The target is a bacterial toxin of the RelE/ParE family, part of a type II toxin-antitoxin system. The antibody Fv sits on a largely helical site bordered by strand and loop residues.

Target: MPFTLHYHPAVRVEDLPLIDRKIKDRIRKAIEERLQTAPQDYGVPLRKSLKGYWKLRVGDYRVVFKIVESEVWILGIRHRKSVYMEIGAGM

Starting Fv: VH: EVQLVQSGAEVKKPGSSVKVSCKASGGFFSRDRISWVRQAPGQGLEWMGGIIVVIGKANYAQKFQGRVTITADESTSTAYMELSSLRSEDTAVYYCARENLLYNDGVIWGQGTLVTVSS VL: NFMLTQPHSVSESPGKTVTISCTRSSGGGVIENVYWYQQRPGSAPTTVIYRDNERPSGVPDRFSGSIDSSSNSASLTISGLKTEDEADYYCQSDDIFDDITVFGGGTKLTVL

This is the structural model for those sequences.
């Protein structure tokens, strides 16, 4: 049974405009093919303080999401360097 | 209170252009998406294009690509839709619709602008 | 580009429940970010559901929206039908990656 995909509004306004068209197409395909069907198989759970959050790797980009029952919430789509710097300065 | 007020009805000749305005009041215009949707007599709603104001880049339905231009002026809180090379089948009511992408307020529709294209 | 398919018309008696479907065409892409609009003759559309299942202020909770991912469809459900619910209903879905929007063909709801 496929998961229902939801995108946080900030993804549309802040994240997607920064991403090249070819890369956006790859990211969408990965989200729809992997996270709609098996988010726990393709995602990597984040550290204890971020319990309940997951990331999916698509090239140099990371898709941050959470899973709630049969729903997948896409919370951020960022370049790996930007995601690491924004999550923690001391990493 | 959020409102959208559109410019008045227009009668145009084939081959000319029309520019419809949509003025927003209330709320934060920069984070809005303004969509343009038309409805020919007796027909359904047809999306023409839209713009997210802060991004400033418009997107268009393939059918209208090359004939429609959508812009927004943040200083006046006004969006515009210009349709060129008008034909009789472009006779329709043209709506703008407003959604704030970061707040839970739904979509607000303008009152509509009748554009009649006749010789 | 994708298409959204709605039934041309539906009818039901006052007090009953009706469901209007909206199916995204096969050919790629998942139905997402769905809106439902009500339109009476001679009037501008008004929003009854946004972002799949949210209601604007003033829309009664007898209006509800849902997504069925397995059929790639959305539904508008109106319970406790009233005669003032008789109108045309349009679904809209966004594809946020392609920055395009598509409207369904509309459904005429008759309350008999």
């Amino acid at each position: 049974m496929p998961f229902t995909l939801h995108y946080h509004p900030a993804v549309r306004v802040e994240d997607l405009p920064l991403i090249d068209r070819k890369i956006k197409d790859r990211i969408r395909k990965a989200i729809e093919e992997r996270l709609q069907t098996a988010p726990q198989d393709y995602g990597v759970p984040l550290r204890k303080s971020l319990k309940g959050y997951w990331k999916l790797r698509v090239g140099d980009y990371r898709v941050v999401f959470k899973i709630v029952e049969s729903e997948v919430w896409i919370l951020g789509i960022r370049h790996r360097k930007s995601v690491y710097m924004e999550i923690g300065a001391g990493m | 209170e959020v409102q959208l007020v559109q410019s008045g009805a227009e009668v145009k000749k084939p081959g000319s252009s029309v520019k419809v305005s949509c003025k927003a009041s209330g709320g934060f215009f920069s984070r809005d998406r303004i969509s343009w949707v038309r409805q020919a007599p007796g027909q359904g709603l047809e999306w023409m294009g839209g713009i997210i104001v802060v991004i400033g880049k418009a997107n268009y339905a393939q059918k209208f690509q090359g004939r429609v231009t959508i812009t927004a002026d943040e200083s006046t809180s006004t969006a515009y839709m210009e349709l060129s090379s008008l034909r009789s089948e472009d006779t329709a009511v043209y709506y703008c619709a407003r959604e704030n992408l970061l707040y839970n307020d739904g979509v607000i529709w303008g009152q509509g602008t009748l554009v009649t294209v006749s010789s | 580009n994708f298409m959204l398919t709605q039934p041309h018309s539906v009818s039901e008696s006052p007090g009953k429940t009706v469901t209007i479907s909206c199916t995204r065409s096969s050919g790629g892409g998942v139905i997402e970010n769905v809106y439902w609009y009500q339109q009476r003759p001679g009037s501008a559309p008004t929003t009854v559901i946004y972002r799949d299942n949210e209601r604007p202020s003033g829309v009664p909770d007898r209006f509800s929206g849902s997504i069925d991912s397995s059929s790639n469809s959305a539904s508008l459900t109106i319970s406790g039908l009233k005669t003032e619910d008789e109108a045309d209903y349009y679904c809209q879905s966004d594809d946020i990656f392609d920055d395009i929007t598509v409207f369904g063909g509309g459904t005429k709801l008759t309350v008999l």

All structures and binding effects here are computed, not measured. Numbering runs sequentially along each chain. Binder residues carry VH or VL, and unprefixed residues belong to the target. Each candidate is made from and compared with the template, the best design so far.

Problem: VH I55 in CDR-H2 rests against P17. What does VH I55V do?

Solution: Predicted binding is unchanged, and the template stays. Valine still reaches P17, so the extra carbon seems dispensable.

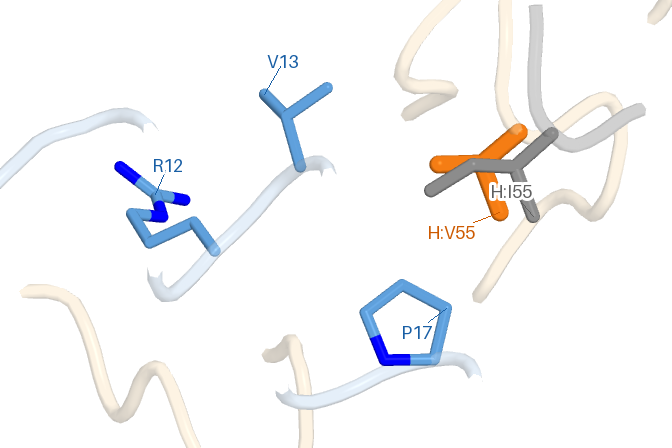
VH I55V near R12, V13 and P17, with the old side chain gray, the new orange and target residues blue. Dashes in these pictures mark polar contacts in a single prediction; the discussion ignores those that don't recur across predictions.

Problem: VH L102 in CDR-H3 only grazes P9 and A10. How does VH L102Y fare?

Solution: Predicted binding is greatly improved, and this becomes the template. Tyrosine lies against P9 and V13 and hydrogen-bonds to E14, which loses its salt bridge with VH R31. VL S69 gains a hydrogen bond to the F3 backbone. Fuller coverage of the helix may contribute.

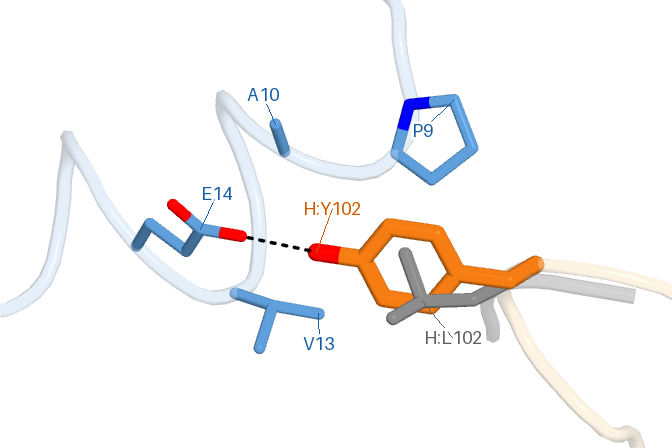
VH L102Y beside P9, A10, V13 and E14.

Problem: VL G29 in CDR-L1 brushes target E32, while VL F97 in CDR-L3 nestles among Y7, L16, K24, I27, R28 and I77. What follows from VL G29N with VL F97D?

Solution: The candidate underperforms badly in silico, with no reliable placement. Burying a charge where the ring sat is a plausible cause, though neither mutation is isolated.

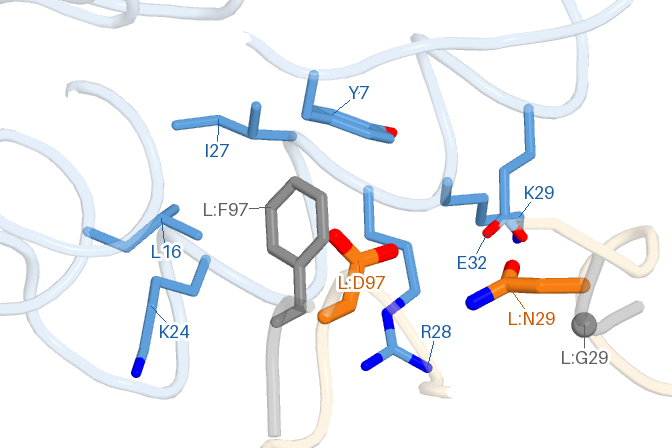
VL F97D and VL G29N overlaid on the template's pose, near target Y7, L16, R28 and E32.

Problem: In CDR-L3, VL D95 forms a salt bridge with R28, and VL I96 touches Y7 and R12. What about VL D95G plus VL I96W?

Solution: Predicted binding is sharply reduced. No dependable pose emerges, so lost charge pairing and crowding by tryptophan remain conjectures.

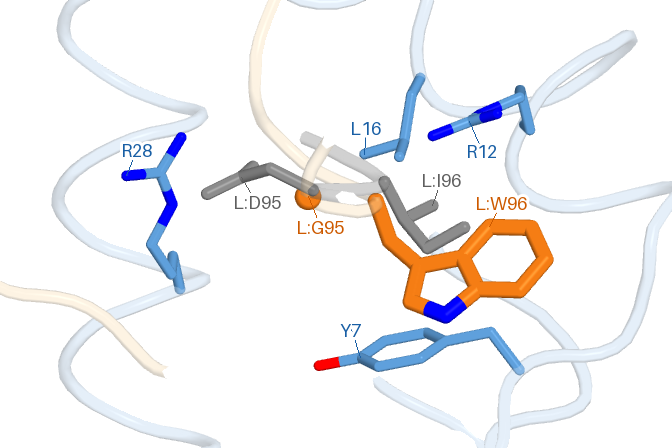
VL I96W and VL D95G with Y7, R12, L16 and R28.

Problem: VL F97 occupies the pocket around Y7 and L16. What if VL F97Y adds a hydroxyl?

Solution: The mutation is expected to hurt. Tyrosine hydrogen-bonds to Y7 but loses K24, I27 and I77, suggesting that this greasy pocket accommodates a polar tip poorly.

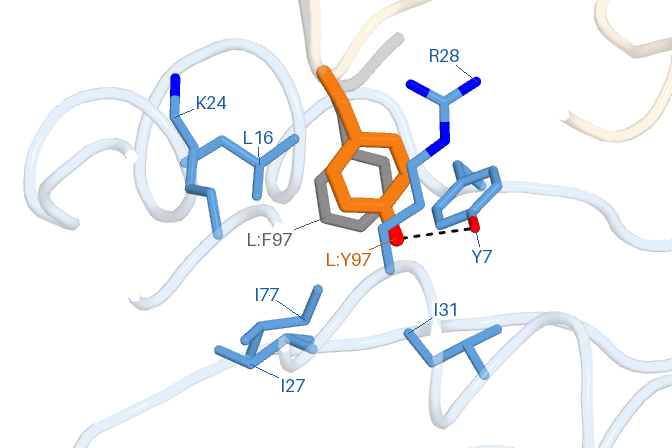
VL F97Y among Y7, L16, K24, I27, R28 and I77.

Problem: VH Y102 contacts P9, V13 and E14, and VL D98 in CDR-L3 pairs with R21 and R28, close to D25. How do VH Y102W and VL D98G perform together?

Solution: They fall far behind in silico, and the Fv cannot be placed with confidence. Lost salt bridges, a looser loop or the larger ring could be responsible.

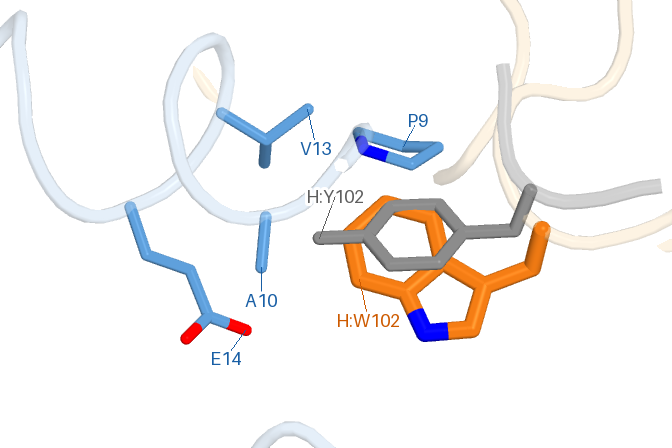
VH Y102W near P9, A10, V13 and E14.

Problem: VL D94 in CDR-L3 lies against R12 in a salt bridge. What happens with the similarly sized leucine of VL D94L?

Solution: Predicted binding is greatly reduced. Leucine still touches R12, which now pairs with VH E99, but VL contacts with H6, Y7 and R21 are lost. The charge at this position probably matters more than the shape.

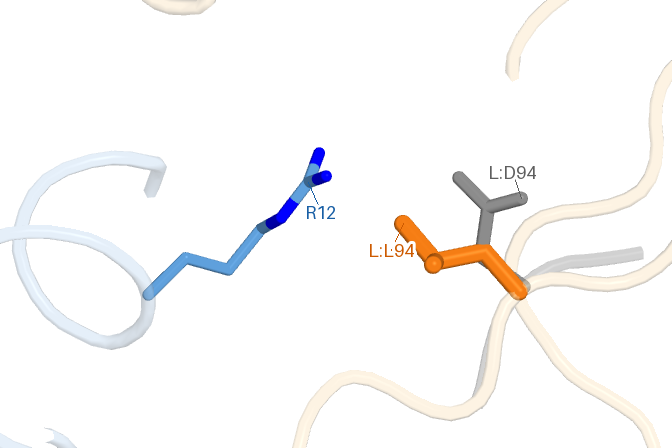
VL D94L beside R12.

Problem: VH L101 in CDR-H3 leans on R12, and VL D95 pairs with R28. What comes of VH L101Y with VL D95Q?

Solution: This candidate underperforms in silico. The new tyrosine hydrogen-bonds to R12 and takes over P9 and V13 from VH Y102, which also releases E14. Glutamine makes no lasting contact. Competition between the tyrosines or the missing salt bridge could explain the loss.

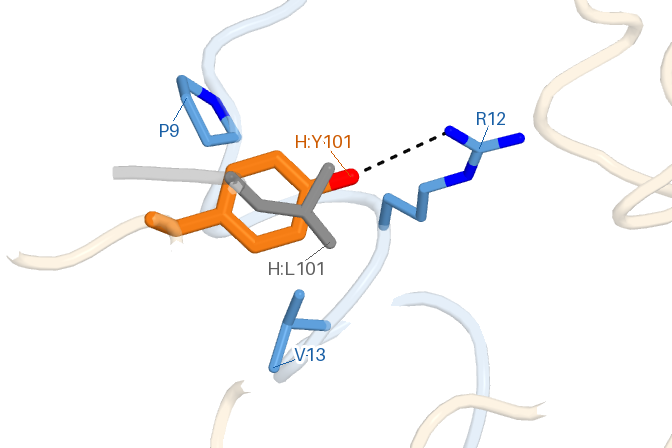
VH L101Y with P9, R12 and V13.

Problem: VL V30 in CDR-L1 sits against target E32 and Q36. What does the larger ring of VL V30Y bring?

Solution: Predicted binding is reduced. Tyrosine keeps the same partners, while VL E32 loses Y7, so the bulk may disturb the loop.

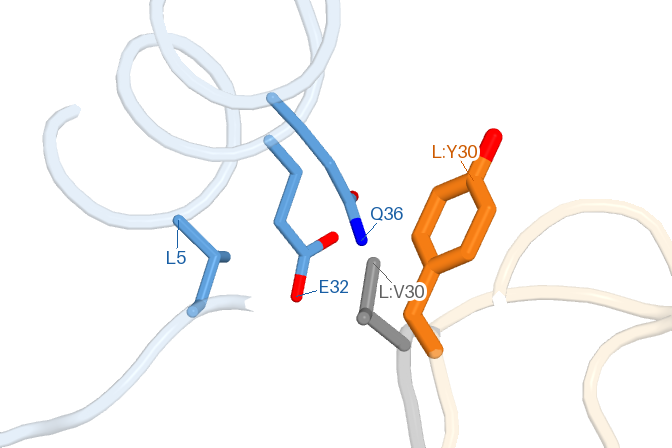
VL V30Y near target L5, E32 and Q36.

Problem: VL E32 in CDR-L1 touches Y7, while VL N53 in CDR-L2 has no consistent partner. What is the effect of VL E32S with VL N53S?

Solution: The pair outperforms in silico and enters the template. VL S32 keeps Y7, VL D52 settles against H6, and VH R33 meets R12, while VH Y102 leaves P9. Smaller side chains may let the loops seat better, but the credit cannot be divided.

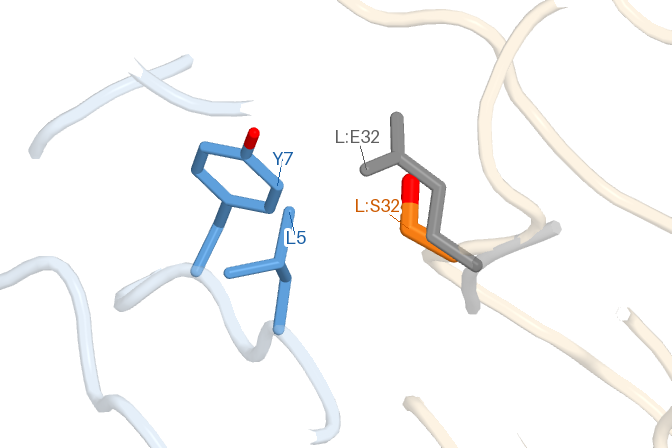
VL E32S beside L5 and Y7.

Problem: VL D52 in CDR-L2 touches and hydrogen-bonds to H6. Does VL D52G matter?

Solution: Predicted binding is essentially unchanged, so aspartate stays. Glycine gives up H6 and VH I55 loses P17, while VH Y102 regains P9. The H6 bond appears to be worth little overall.

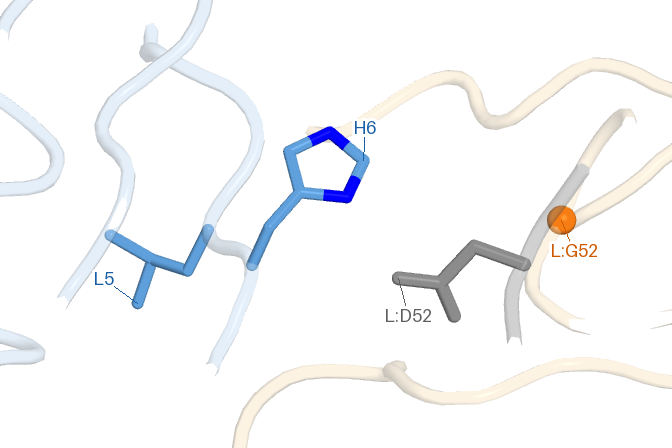
VL D52G near L5 and H6.

Problem: VL D94 pairs with R12. What happens when VL D94K reverses its charge?

Solution: It is expected to hurt greatly. Lysine finds no stable partner, and R12 trades VH R33 and VH I52 for VH E99 and VH L101. Repulsion probably compounds the lost salt bridge.

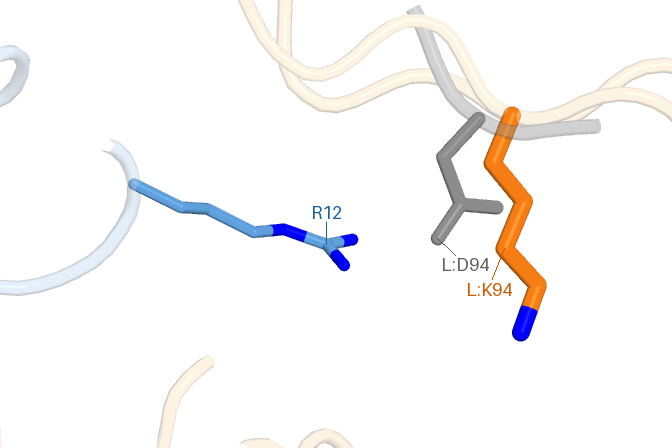
VL D94K beside R12.

Problem: VL V30 meets target E32 and Q36. How does VL V30I compare?

Solution: The candidate ties in silico, and valine remains. Isoleucine keeps both partners, while VL F97 loses I77. This position seems to tolerate modest growth without rewarding it.

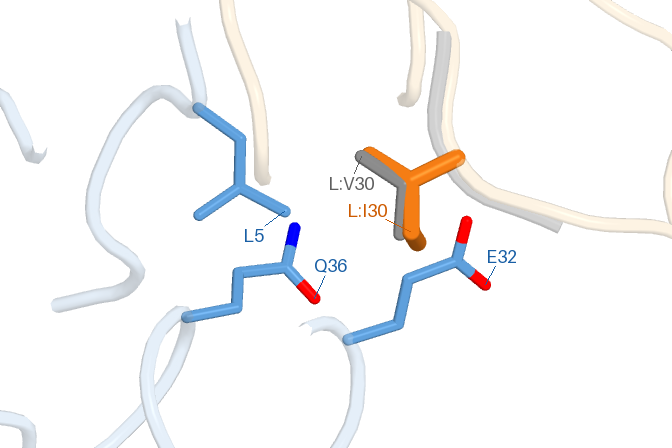
VL V30I near target L5, E32 and Q36.

Problem: VH Y102 contacts V13 and E14, and VL F97 touches Y7, L16, K24, R28 and I77. What results from VH Y102F with VL F97E?

Solution: Predicted binding is reduced, and the Fv docks differently. VH F102 lies among V64, L75, G76, R78 and I87, while VL E97 forms a salt bridge with R47. Glutamate may be incompatible with the original pocket.

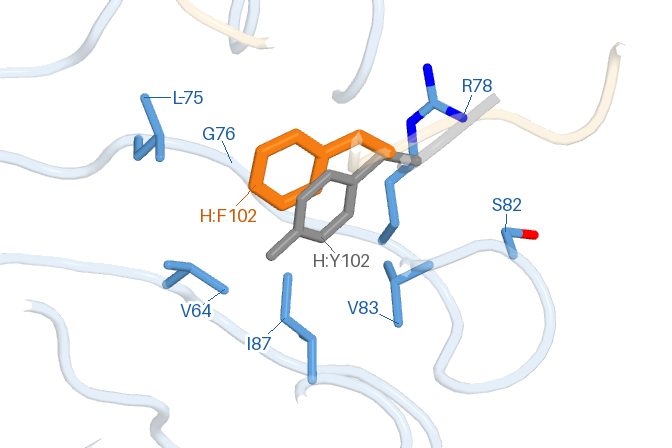
VH Y102F near V64, L75, R78 and I87, with the template overlaid on the candidate's pose.

Problem: VL D94 holds R12 by charge. What does an aromatic hydrogen-bonder do there, in VL D94Y?

Solution: It underperforms by a wide margin in silico. Tyrosine touches and hydrogen-bonds to R12, and VH E99 again pairs with that arginine. As with leucine and lysine, nothing seems to replace the aspartate's salt bridge.

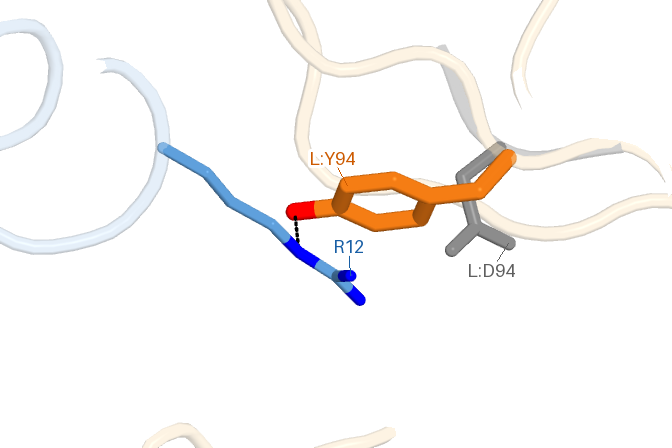
VL D94Y beside R12.

Problem: VH R31 in CDR-H1 skims E14, and VH Y102 engages V13 and E14. Where do VH R31T and VH Y102G lead?

Solution: Predicted binding is about the same, and the template is kept. Neither new residue holds on to the target. Given the earlier gain from tyrosine, the contacts do not explain this result.

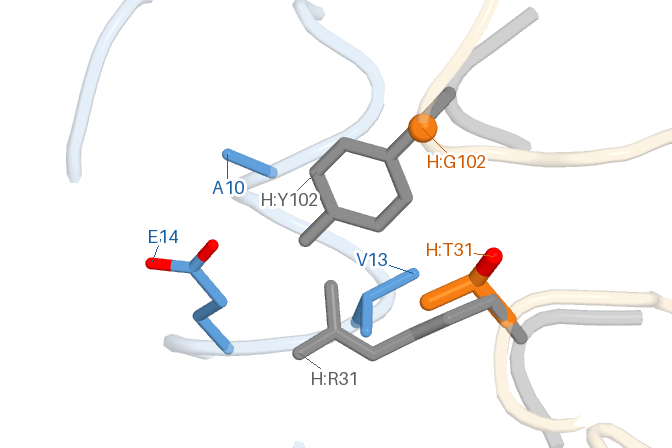
VH Y102G and VH R31T with A10, V13 and E14.

Problem: VH Y102 rests on V13 and hydrogen-bonds to E14. What does VH Y102F do alone?

Solution: Predicted binding is unchanged, and tyrosine stays. Phenylalanine covers A10 and V13, so the E14 bond looks optional. This also points to VL F97E as the liability in the earlier pair.

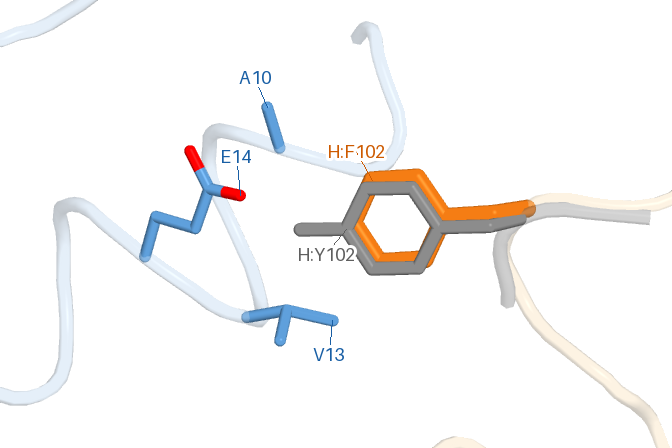
VH Y102F near A10, V13 and E14.

Problem: VH R33 in CDR-H1 lies against another arginine, R12. How does VH R33L fare?

Solution: The mutation is expected to help and joins the template. Leucine hardly reaches R12, so the benefit probably comes from removing repulsion between positive charges.

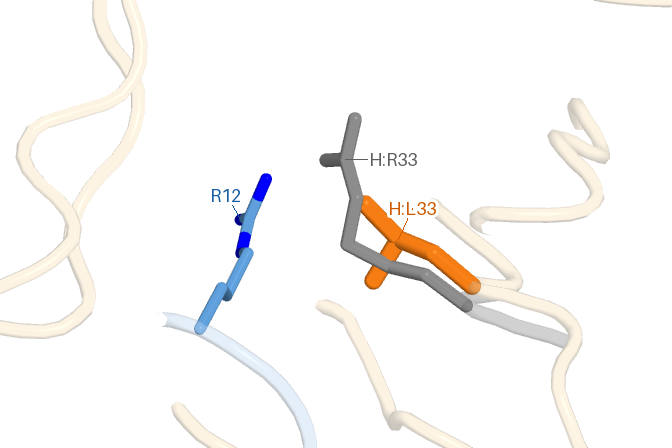
VH R33L beside R12.

The best design overall carries VH R33L, VH L102Y, VL E32S and VL N53S. It far outperforms the start in silico, with a confidently modelled interface.

Final Fv: VH: EVQLVQSGAEVKKPGSSVKVSCKASGGFFSRDLISWVRQAPGQGLEWMGGIIVVIGKANYAQKFQGRVTITADESTSTAYMELSSLRSEDTAVYYCARENLYYNDGVIWGQGTLVTVSS VL: NFMLTQPHSVSESPGKTVTISCTRSSGGGVISNVYWYQQRPGSAPTTVIYRDSERPSGVPDRFSGSIDSSSNSASLTISGLKTEDEADYYCQSDDIFDDITVFGGGTKLTVL

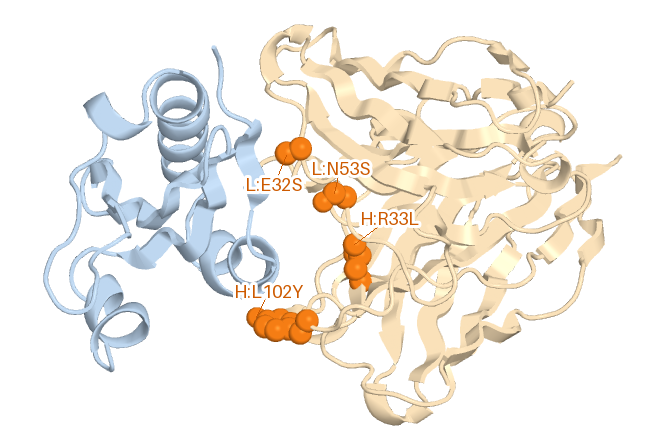
The final complex, with the target pale blue, the binder pale orange and side chains that differ from the start as orange spheres.

Against this target, the predictions favor an acidic CDR-L3 with a hydrophobic center. The clearest preferences are aspartate at VL 94 for R12 and phenylalanine at VL 97 for the pocket around Y7 and L16. VL I96 adds packing, and VL D95 and VL D98 pair with nearby arginines, though these three are tested only in double mutations.

Around that core, the predictions favor uncharged leucine at VH 33, valine or isoleucine at VL 30, and serines together at VL 32 and VL 53. Tyrosine beats leucine at VH 102, although the later template tolerates its replacement. They argue against positive charge near R12, polar groups in the VL F97 pocket, a bulky ring at VL 30 and stripping the acids from CDR-L3.